# Two Helices on a DivIVA Domain: A Study in Substitutions

## The target site and the starting interface

The target is a DivIVA domain-containing protein from *Actinomyces gerencseriae*. DivIVA proteins are best known for helping to organise growth and division in Gram-positive bacteria. The binder is a small helical protein of 80 residues.

Target sequence: MVGPAGAPDGGLNGGPPDQPWAARTIETGMTADRASRKILKRATWKKAYNLEEIHACVQEAVAALRAWEASAAAGGPPPHGVQTSSDLLNKKFNPAKFRQEGYEQDEVDEFLDEIAEVLKAYESRSPR

Starting binder sequence: SEEAYLQSAAQEVVNQIVEGIRIARESGELDSPEGRKKIMDEAAEFVDAYADFLRSKGLSEKAVQRFKDLVAEKFKAAQQ

A model of the two together, with the target as the first chain:
Amino acid sequence: MVGPAGAPDGGLNGGPPDQPWAARTIETGMTADRASRKILKRATWKKAYNLEEIHACVQEAVAALRAWEASAAAGGPPPHGVQTSSDLLNKKFNPAKFRQEGYEQDEVDEFLDEIAEVLKAYESRSPR
Amino acid sequence: SEEAYLQSAAQEVVNQIVEGIRIARESGELDSPEGRKKIMDEAAEFVDAYADFLRSKGLSEKAVQRFKDLVAEKFKAAQQ
Repeated sequence: MVGPAGAPDGGLNGGPPDQPWAARTIETGMTADRASRKILKRATWKKAYNLEEIHACVQEAVAALRAWEASAAAGGPPPHGVQTSSDLLNKKFNPAKFRQEGYEQDEVDEFLDEIAEVLKAYESRSPR
Repeated sequence: SEEAYLQSAAQEVVNQIVEGIRIARESGELDSPEGRKKIMDEAAEFVDAYADFLRSKGLSEKAVQRFKDLVAEKFKAAQQ
């Protein structure tokens, strides 16, 4: 027979512990609002990513940040069906079209890295 | 299939280069040897950039070489 754990003490004045995924929003890094306002430098096709692909990717990344922020603020569970930090870091983009503008690669890469760091921080708080 | 993808990618790359050449010719950029060299150097750089994109997607060097060969074929055909 496995011995039982000791009985809990009576008279505690606190509620139950916060759930791990109910962590407060992360405000010292990239937020959905800051990401939605980011202005990426345009560049000619050399070392530039396709405009449409970056626009779509950023929309998905911002939506993922908003979902995590909303869940964290409400004390709810991790969101479902959002772009993960791994998905974001593994995306591959077509070059900008020949002799047309795109978003400068270095700025895009840095920006997406900032978002991915925050997404990873949210994800690491979630129970597995 | 991989071959169908490479055919489509090469055709798209050639379409973009041909359009860029058309625009450059109409603007007078190709009236000088310097302008002609510049656009052809840029086209080569564009093909190389697209080859790097294909590598990033995991395509083999054999597939990348096939892509470059297709670009050359389709570009030559477009100049007929």

The binder sat against loops of the target: Trp45 and Lys46 in one stretch, and Lys92 through Gln100 in another. This surface is mixed. Trp45, Phe93 and Phe98 offer aromatic faces, Pro95 adds a nonpolar patch, and Lys46, Lys92, Lys97 and Arg99 bring positive charge. The binder met it with helix 1, helix 2 and the loop between them.

Structures and outcomes alike are computed, not measured: a candidate ranks higher or lower according to how favourably a structure prediction model judged its interface. Whether any of these proteins really binds is unknown. Each candidate below is compared with the working design, the best found up to that point.

## Across Trp45 and Phe98

The first candidate carried Ile17Leu + Glu45Asp. In helix 1, the binder's Ile17 packed on the target's Phe98. In helix 2, Glu45 lay against Trp45 and formed a salt bridge with Lys46. The candidate ranked about level with the starting design, which stayed the working design. Leu17 still covered Phe98, and Asp45 kept both of its partners. Each substitution preserved the character of the side chain, nonpolar for nonpolar and acid for acid, which probably explains the small effect.

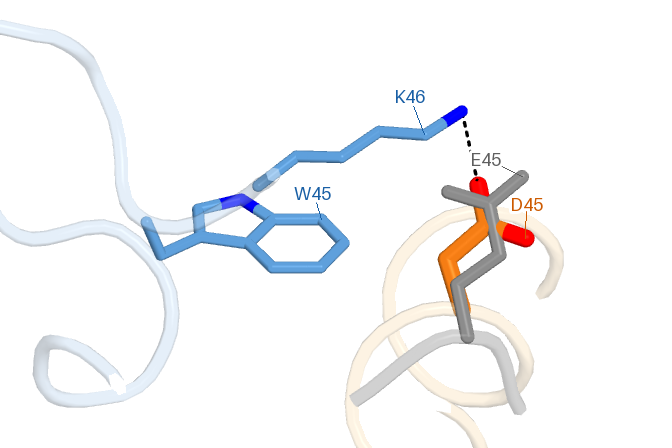
Glu45Asp in the binder beside the target's Trp45 and Lys46, with the old side chain gray, the new one orange and the target's residues blue. Here and below, any dashes link polar atoms that lie close in one sampled model; the discussion ignores those that don't recur across predictions.

The next candidate combined Gln16Trp + Gly20Leu + Glu42Met + Phe46Asp. Gln16 packed on the target's Lys97 and its side chain hydrogen-bonded to the backbone of Phe98. Gly20 only grazed Phe98 and Arg99. Glu42 packed on Trp45 and Phe98 and paired with Arg99, while Phe46 covered Trp45, Lys97 and Phe98. This candidate ranked far lower, and none of it was kept. The model could not place it confidently, so there are no new contacts to read. Putting a charged Asp where Phe had faced two aromatic residues may have hurt, but the four changes cannot be separated.

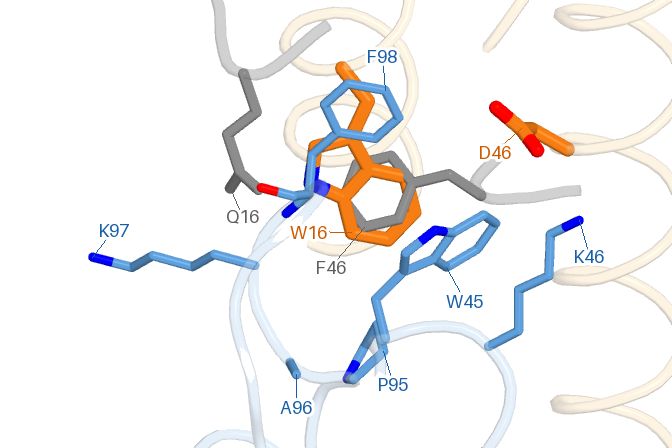
Gln16Trp and Phe46Asp in the binder, near the target's Trp45, Lys46, Pro95, Ala96, Lys97 and Phe98.

Glu29Trp + Ile39Tyr + Phe46Gln + Ala49Phe came next. Glu29, in the loop, formed a salt bridge with the target's Arg99. Ile39 packed on Phe98 and Arg99, Phe46 held its place over Trp45, Lys97 and Phe98, and Ala49 made only slight contact with Pro95. The working design again stood, because the candidate ranked far lower, without a reliable predicted placement. One plausible factor is the loss of the negative charge facing Arg99, though any of the four could have contributed.

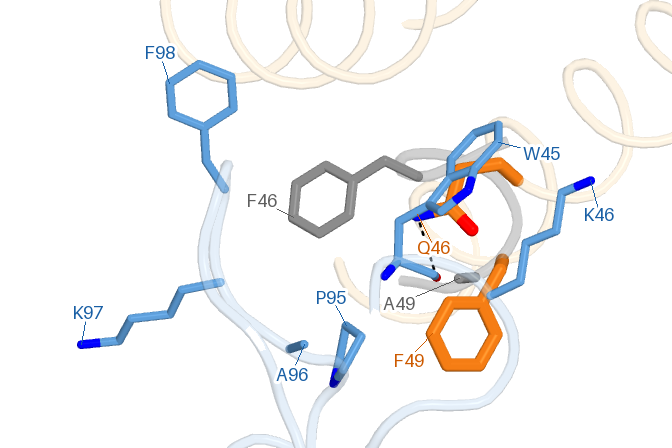
Phe46Gln and Ala49Phe in the binder, near the target's Trp45, Lys46, Pro95, Ala96, Lys97 and Phe98.

Another candidate joined Gln16Ile + Glu42Tyr + Phe53Leu + Ser56Glu. Gln16 and Glu42 had the roles already described. Near the far end of helix 2, Phe53 packed on the target's Lys92, Phe93, Asn94 and Pro95, and Ser56 was at the edge of Lys92. Ranking far lower, this candidate was set aside, and its pose too was uncertain. Ile16 cannot make the hydrogen bond that Gln16 made, and Tyr42 carries no negative charge for Arg99. Either loss could matter, but the result does not say which did.

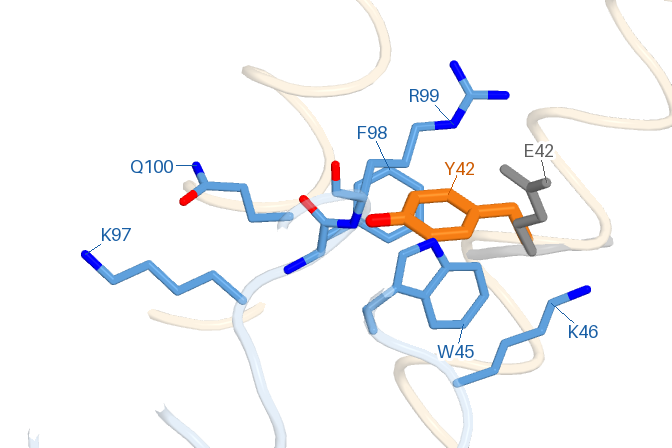
Glu42Tyr in the binder, with the variant laid onto the earlier design's pose, near the target's Trp45, Lys46, Phe98, Lys97, Arg99 and Gln100.

## The loop and the far end of helix 2

The substitutions Glu29Ala + Ala43Asn + Tyr50Pro + Phe53Tyr were tried together. Glu29 paired with the target's Arg99, and Ala43 packed on Phe98. Tyr50 hydrogen-bonded to Asn94 and packed on Pro95, next to Phe53 on its four-residue patch. The outcome was a far lower rank, and the working design did not change. No trustworthy arrangement at the interface was predicted. Proline is known to disrupt helices, so Pro50 in the middle of helix 2 is a likely contributor, though not an isolated one.

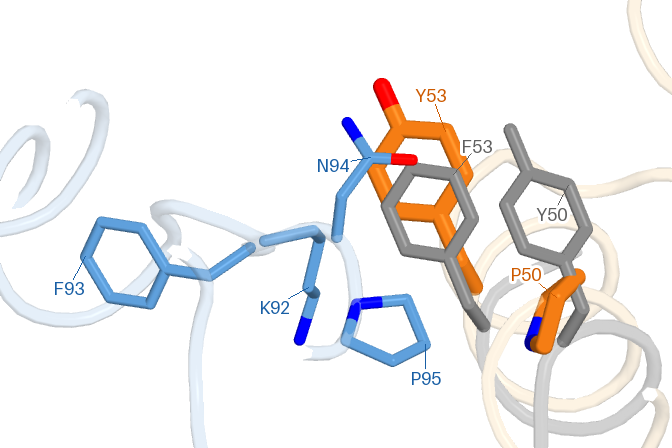
Phe53Tyr and Tyr50Pro in the binder, with the variant laid onto the earlier design's pose, near the target's Lys92, Phe93, Asn94 and Pro95.

Glu29Tyr + Phe46Tyr + Tyr50Asp + Lys57Gln followed. The first three positions met Arg99, the Trp45–Lys97–Phe98 surface, and Asn94 with Pro95, in that order. Lys57 made only marginal contact with the target's Lys92. The candidate ranked lower, and the working design was retained. Here the pose could be read. Tyr29 scarcely met Arg99, while Tyr46 kept all three of Phe46's partners. Asp50 still packed on Pro95 but lost the hydrogen bond to Asn94, and Gln57 was as marginal as Lys57. Elsewhere, Ala49 now packed on Pro95, and Gln16 lost its hydrogen bond to the Phe98 backbone. The lost polar contacts, including the salt bridge to Arg99, are a reasonable explanation.

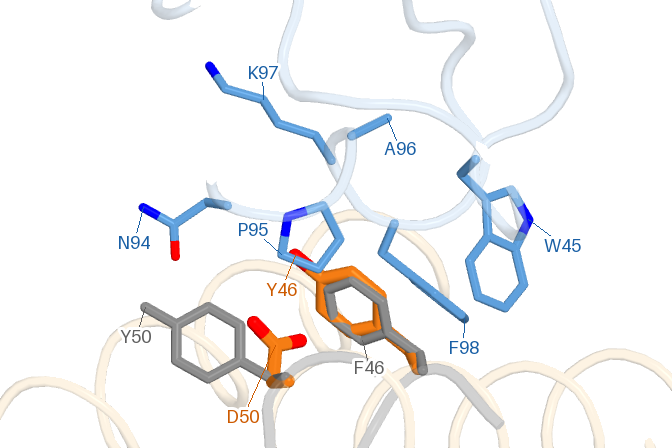
Phe46Tyr and Tyr50Asp in the binder, near the target's Trp45, Asn94, Pro95, Ala96, Lys97 and Phe98.

A further candidate held Glu29Met + Ile39Val + Glu42Gln + Phe46Tyr. Glu29 and Glu42 both formed salt bridges with the target's Arg99, Ile39 packed on Arg99 and Phe98, and Phe46 lay over Trp45, Lys97 and Phe98. It ranked lower, so all four positions kept their earlier residues. Met29 had little contact with Arg99, and Val39 only skimmed its two partners. Gln42 kept its packing and hydrogen-bonded to Arg99. Tyr46 lost Trp45, which it had kept in the previous candidate. Removing two negative charges beside Arg99 probably weakened the predicted interface.

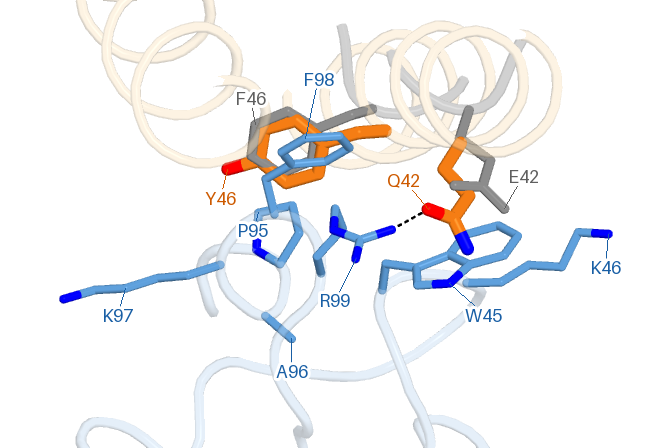
Phe46Tyr and Glu42Gln in the binder, near the target's Trp45, Lys46, Pro95, Ala96, Lys97, Phe98 and Arg99.

Glu29Ser + Ile39Gln + Glu42Gln + Phe53Tyr revisited much of the same ground: the two acids at the target's Arg99, Ile39 on Phe98 and Arg99, and Phe53 on Lys92 through Pro95. This one ranked far lower and was not adopted. Ser29 had no lasting contact, and Gln42 kept its packing but made no polar contact with Arg99. Gln39 and Tyr53 matched the contacts of the residues they replaced, while the unchanged Phe46 lost Lys97. Loss of charge at Arg99 again fits the direction, but the contacts do not explain why the drop was so large.

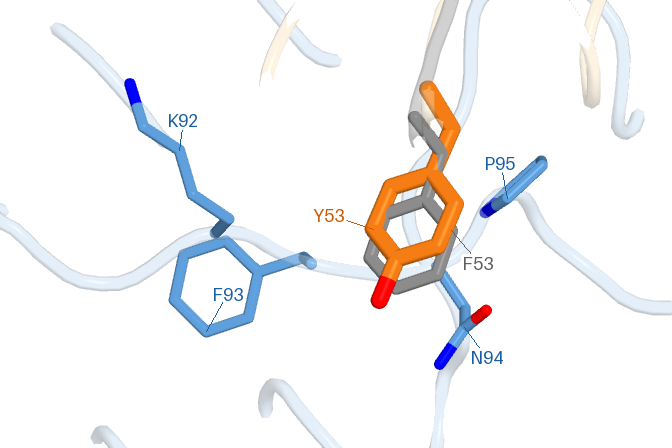
Phe53Tyr in the binder, near the target's Lys92, Phe93, Asn94 and Pro95.

## The middle of helix 2, beside Lys46

Next came Phe46Ala + Ala49Lys. Phe46 packed on the target's Trp45, Lys97 and Phe98, and Ala49 made slight contact with Pro95. The candidate ranked higher and became the working design, with both substitutions carried forward. Ala46 still touched Trp45 and Phe98 but no longer Lys97, and Glu45 lost its packing on Trp45. Lys49 packed on the target's Lys46 and its side chain hydrogen-bonded to that residue's backbone. This new polar contact may have outweighed the lost aromatic surface, but the pair was not tested apart.

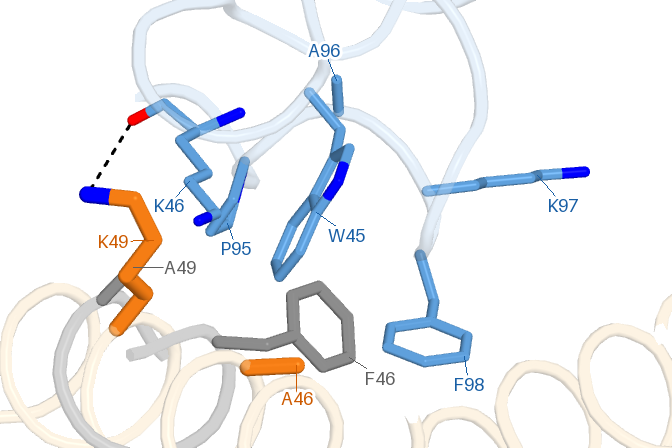
Phe46Ala and Ala49Lys in the binder, near the target's Trp45, Lys46, Pro95, Ala96, Lys97 and Phe98.

From there, Glu19Gln + Gly20Glu + Ala46Phe + Lys49Ile were introduced. Glu19 had no steady contact with the target, and Gly20 barely reached Phe98. Ala46 and Lys49 had the contacts just described. This candidate ranked higher still, and all four substitutions entered the working design. Gln19 remained without a contact. Glu20 packed on the target's Phe98 and Arg99, Phe46 again covered Trp45, Lys97 and Phe98, and Ile49 packed on Trp45, Lys46 and Pro95. The added nonpolar surface against Trp45 and Pro95 is a likely part of the gain, which belongs to the set as a whole.

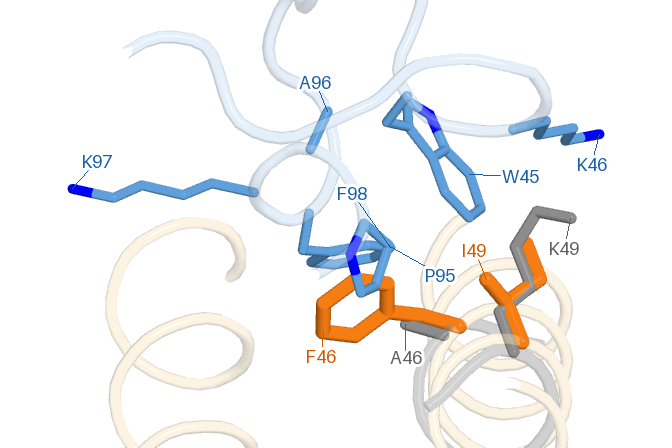
Ala46Phe and Lys49Ile in the binder, near the target's Trp45, Lys46, Pro95, Ala96, Lys97 and Phe98.

Gln16Met + Glu20Arg + Glu45Asp + Tyr50Met were then tested on this new background. Gln16 held Lys97 and the Phe98 backbone, Glu20 packed on Phe98 and Arg99, Glu45 packed on and paired with the target's Lys46, and Tyr50 met Asn94 and Pro95. The result ranked far lower, leaving the working design as it was, and the model gave no dependable placement. Arg20 would bring positive charge towards the target's Arg99, a probable source of repulsion, although three other changes came with it.

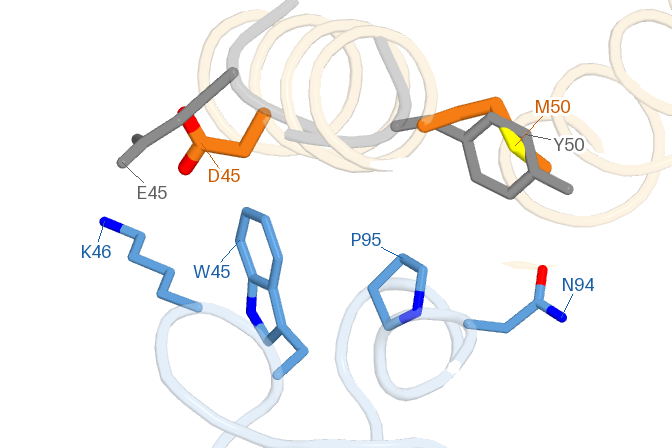
Tyr50Met and Glu45Asp in the binder, with the variant laid onto the earlier design's pose, near the target's Trp45, Lys46, Asn94 and Pro95.

## Polar anchors and aromatic cover

A smaller set, Gln16Ile + Glu42Leu, changed one residue on each helix. Gln16 bonded to the target's Phe98 backbone and packed on Lys97. Glu42 packed on Trp45 and Phe98 and paired with Arg99. The pair ranked far lower, was dropped, and had no confidently predicted pose. Both new side chains are purely nonpolar and can replace neither the hydrogen bond nor the salt bridge, which probably counted against them.

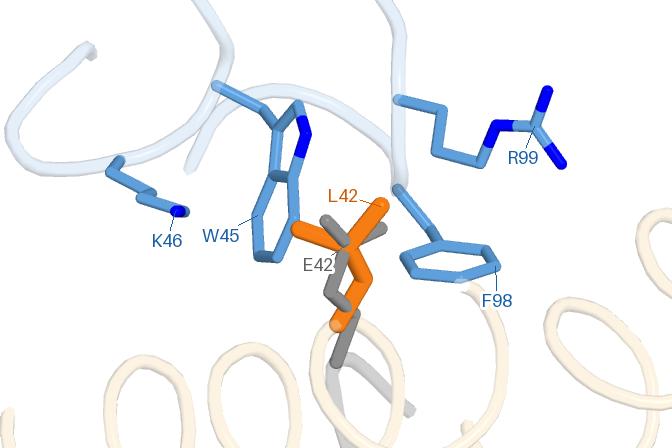
Glu42Leu in the binder, near the target's Trp45, Lys46, Phe98 and Arg99.

Tyr50Ala + Phe53Gln addressed the far end of helix 2, where Tyr50 met the target's Asn94 and Pro95, and Phe53 spanned Lys92 to Pro95. The candidate ranked far lower, and both aromatic residues stayed. Ala50 had no steady contact. Gln53 packed on Asn94 and Pro95, and its side chain hydrogen-bonded to the Phe93 backbone. Lys57 gained a hydrogen bond to Asn94. These polar gains apparently did not make up for the loss of two aromatic side chains.

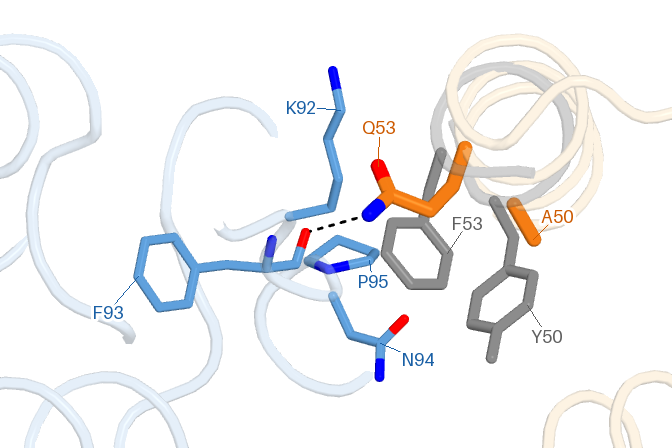
Phe53Gln and Tyr50Ala in the binder, near the target's Lys92, Phe93, Asn94 and Pro95.

## Around Phe98 and Arg99

Ile17Gln + Glu20Tyr altered two helix 1 residues: Ile17, packed on the target's Phe98, and Glu20, packed on Phe98 and Arg99. The candidate ranked lower, so Ile17 and Glu20 remained. Gln17 hardly touched Phe98, though Tyr20 kept both partners. Ile39 and Ala43, themselves unchanged, lost their packing on Phe98. A polar Gln is probably a poorer match than Ile for an aromatic face.

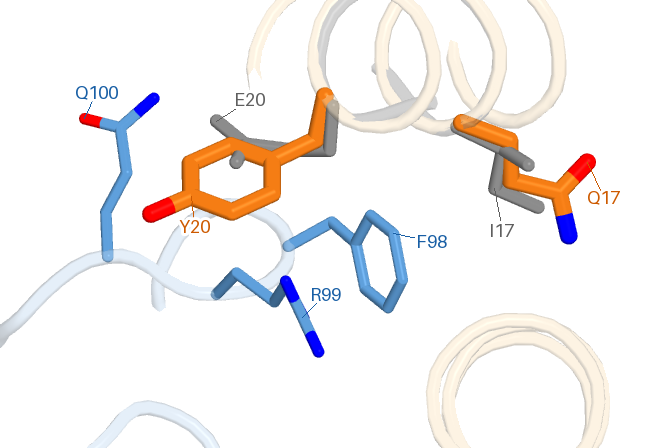
Glu20Tyr and Ile17Gln in the binder, near the target's Phe98, Arg99 and Gln100.

In Glu20Thr + Phe46Val, the first position again faced Phe98 and Arg99, and the second covered the target's Trp45, Lys97 and Phe98. Ranked lower, the pair was not carried forward. Thr20 kept its packing, but Val46 no longer reached Lys97. Glu45 gained packing on Trp45, while Ile39 lost Phe98. Val is smaller than Phe, which may account for the reduced cover, though the loss of charge at position 20 could also have played a part.

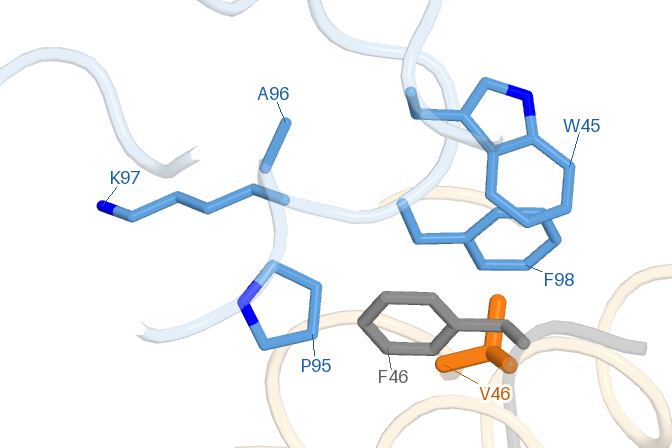
Phe46Val in the binder, near the target's Trp45, Pro95, Ala96, Lys97 and Phe98.

Glu29Gln + Tyr50Trp paired a loop change with one on helix 2. Glu29 formed its salt bridge with the target's Arg99, and Tyr50 hydrogen-bonded to Asn94 and packed on Pro95. The candidate ranked about the same, and the working design was left unaltered. Gln29 hydrogen-bonded to Arg99, and Trp50 packed on both Asn94 and Pro95. A polar partner for Arg99 and an aromatic one for Pro95 were both preserved, which may be why little changed.

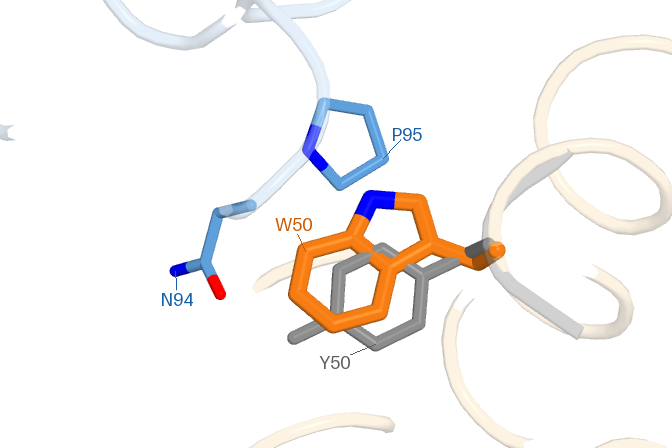
Tyr50Trp in the binder, near the target's Asn94 and Pro95.

Glu20Asn + Ala43Asn placed the same residue on both helices. Glu20 packed on the target's Phe98 and Arg99, and Ala43 packed on Phe98. The candidate ranked far lower and was rejected, with its placement left unclear. Asn43 is bulkier and more polar than Ala, a likely poor fit beside Phe98. It had also been part of an earlier set that ranked far lower, but never alone.

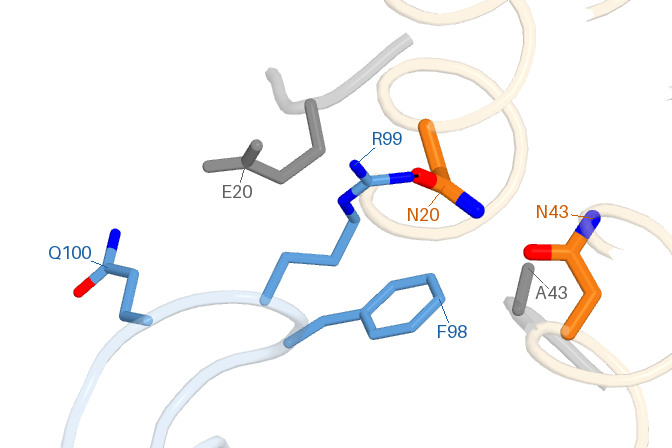
Glu20Asn and Ala43Asn in the binder, near the target's Phe98, Arg99 and Gln100.

Finally, Ala24Val + Ile49Val made two modest changes in size. Ala24 just reached the target's Arg99, and Ile49 packed on Trp45, Lys46 and Pro95. The candidate ranked lower, and neither change was kept. Val24 added nothing clear, and Val49 kept only Pro95. Glu20 gained a salt bridge with Arg99 and Glu45 gained packing on Trp45, but Ala43 lost Phe98. The shorter Val49 probably covered too little of the surface Ile49 had reached.

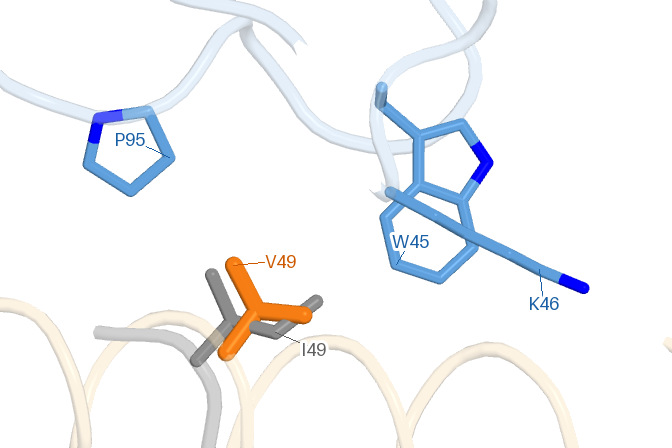
Ile49Val in the binder, near the target's Trp45, Lys46 and Pro95.

## The finished interface

The best design overall was the one that brought in Gln19, Glu20, Phe46 and Ile49. It differs from the start only at positions 19, 20 and 49, since Phe46 was restored, and it was predicted to rank far higher than the start.

Final binder sequence: SEEAYLQSAAQEVVNQIVQEIRIARESGELDSPEGRKKIMDEAAEFVDIYADFLRSKGLSEKAVQRFKDLVAEKFKAAQQ

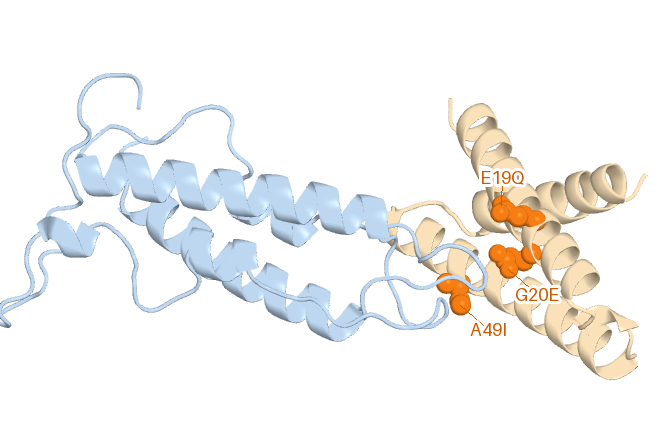
The whole final complex, with the target pale blue, the binder pale orange, and the side chains that differ from the start shown as orange spheres.

## What this target wants from a binder

The predictions favor aromatic cover along helix 2. Phe53 suits the stretch from Lys92 to Pro95; Leu, Tyr and Gln there all came in sets that ranked far lower. Position 50 favors Tyr or Trp against Pro95, while Pro, Asp, Met and Ala fared worse in company. Phe46 suits Trp45, Lys97 and Phe98 in the final setting, although Ala46 was accepted beside Lys49.

Phe98 also favors snug nonpolar neighbors: Ile or Leu at 17, Ile at 39 and small Ala at 43. At 49, Ile looks best, reaching Trp45, Lys46 and Pro95.

The target's positive charges favor acids. Glu42 pairs with Arg99, and no replacement tried there was in a candidate that held its rank. Glu29 does the same job, though Gln seemed adequate. Glu20 was the best residue tried at its position, and an acid at 45 suits Lys46. Gln16 is worth keeping for its link to the Phe98 backbone, since every set that replaced it ranked far lower.

What to avoid, on these predictions, is proline within helix 2, positive charge facing Arg99, and nonpolar replacements for Gln16 or Glu42. Lys38, a like charge close to Arg99, was never varied and remains an open question. Most of these lessons come from substitutions made together, so they are best treated as leads to test one at a time.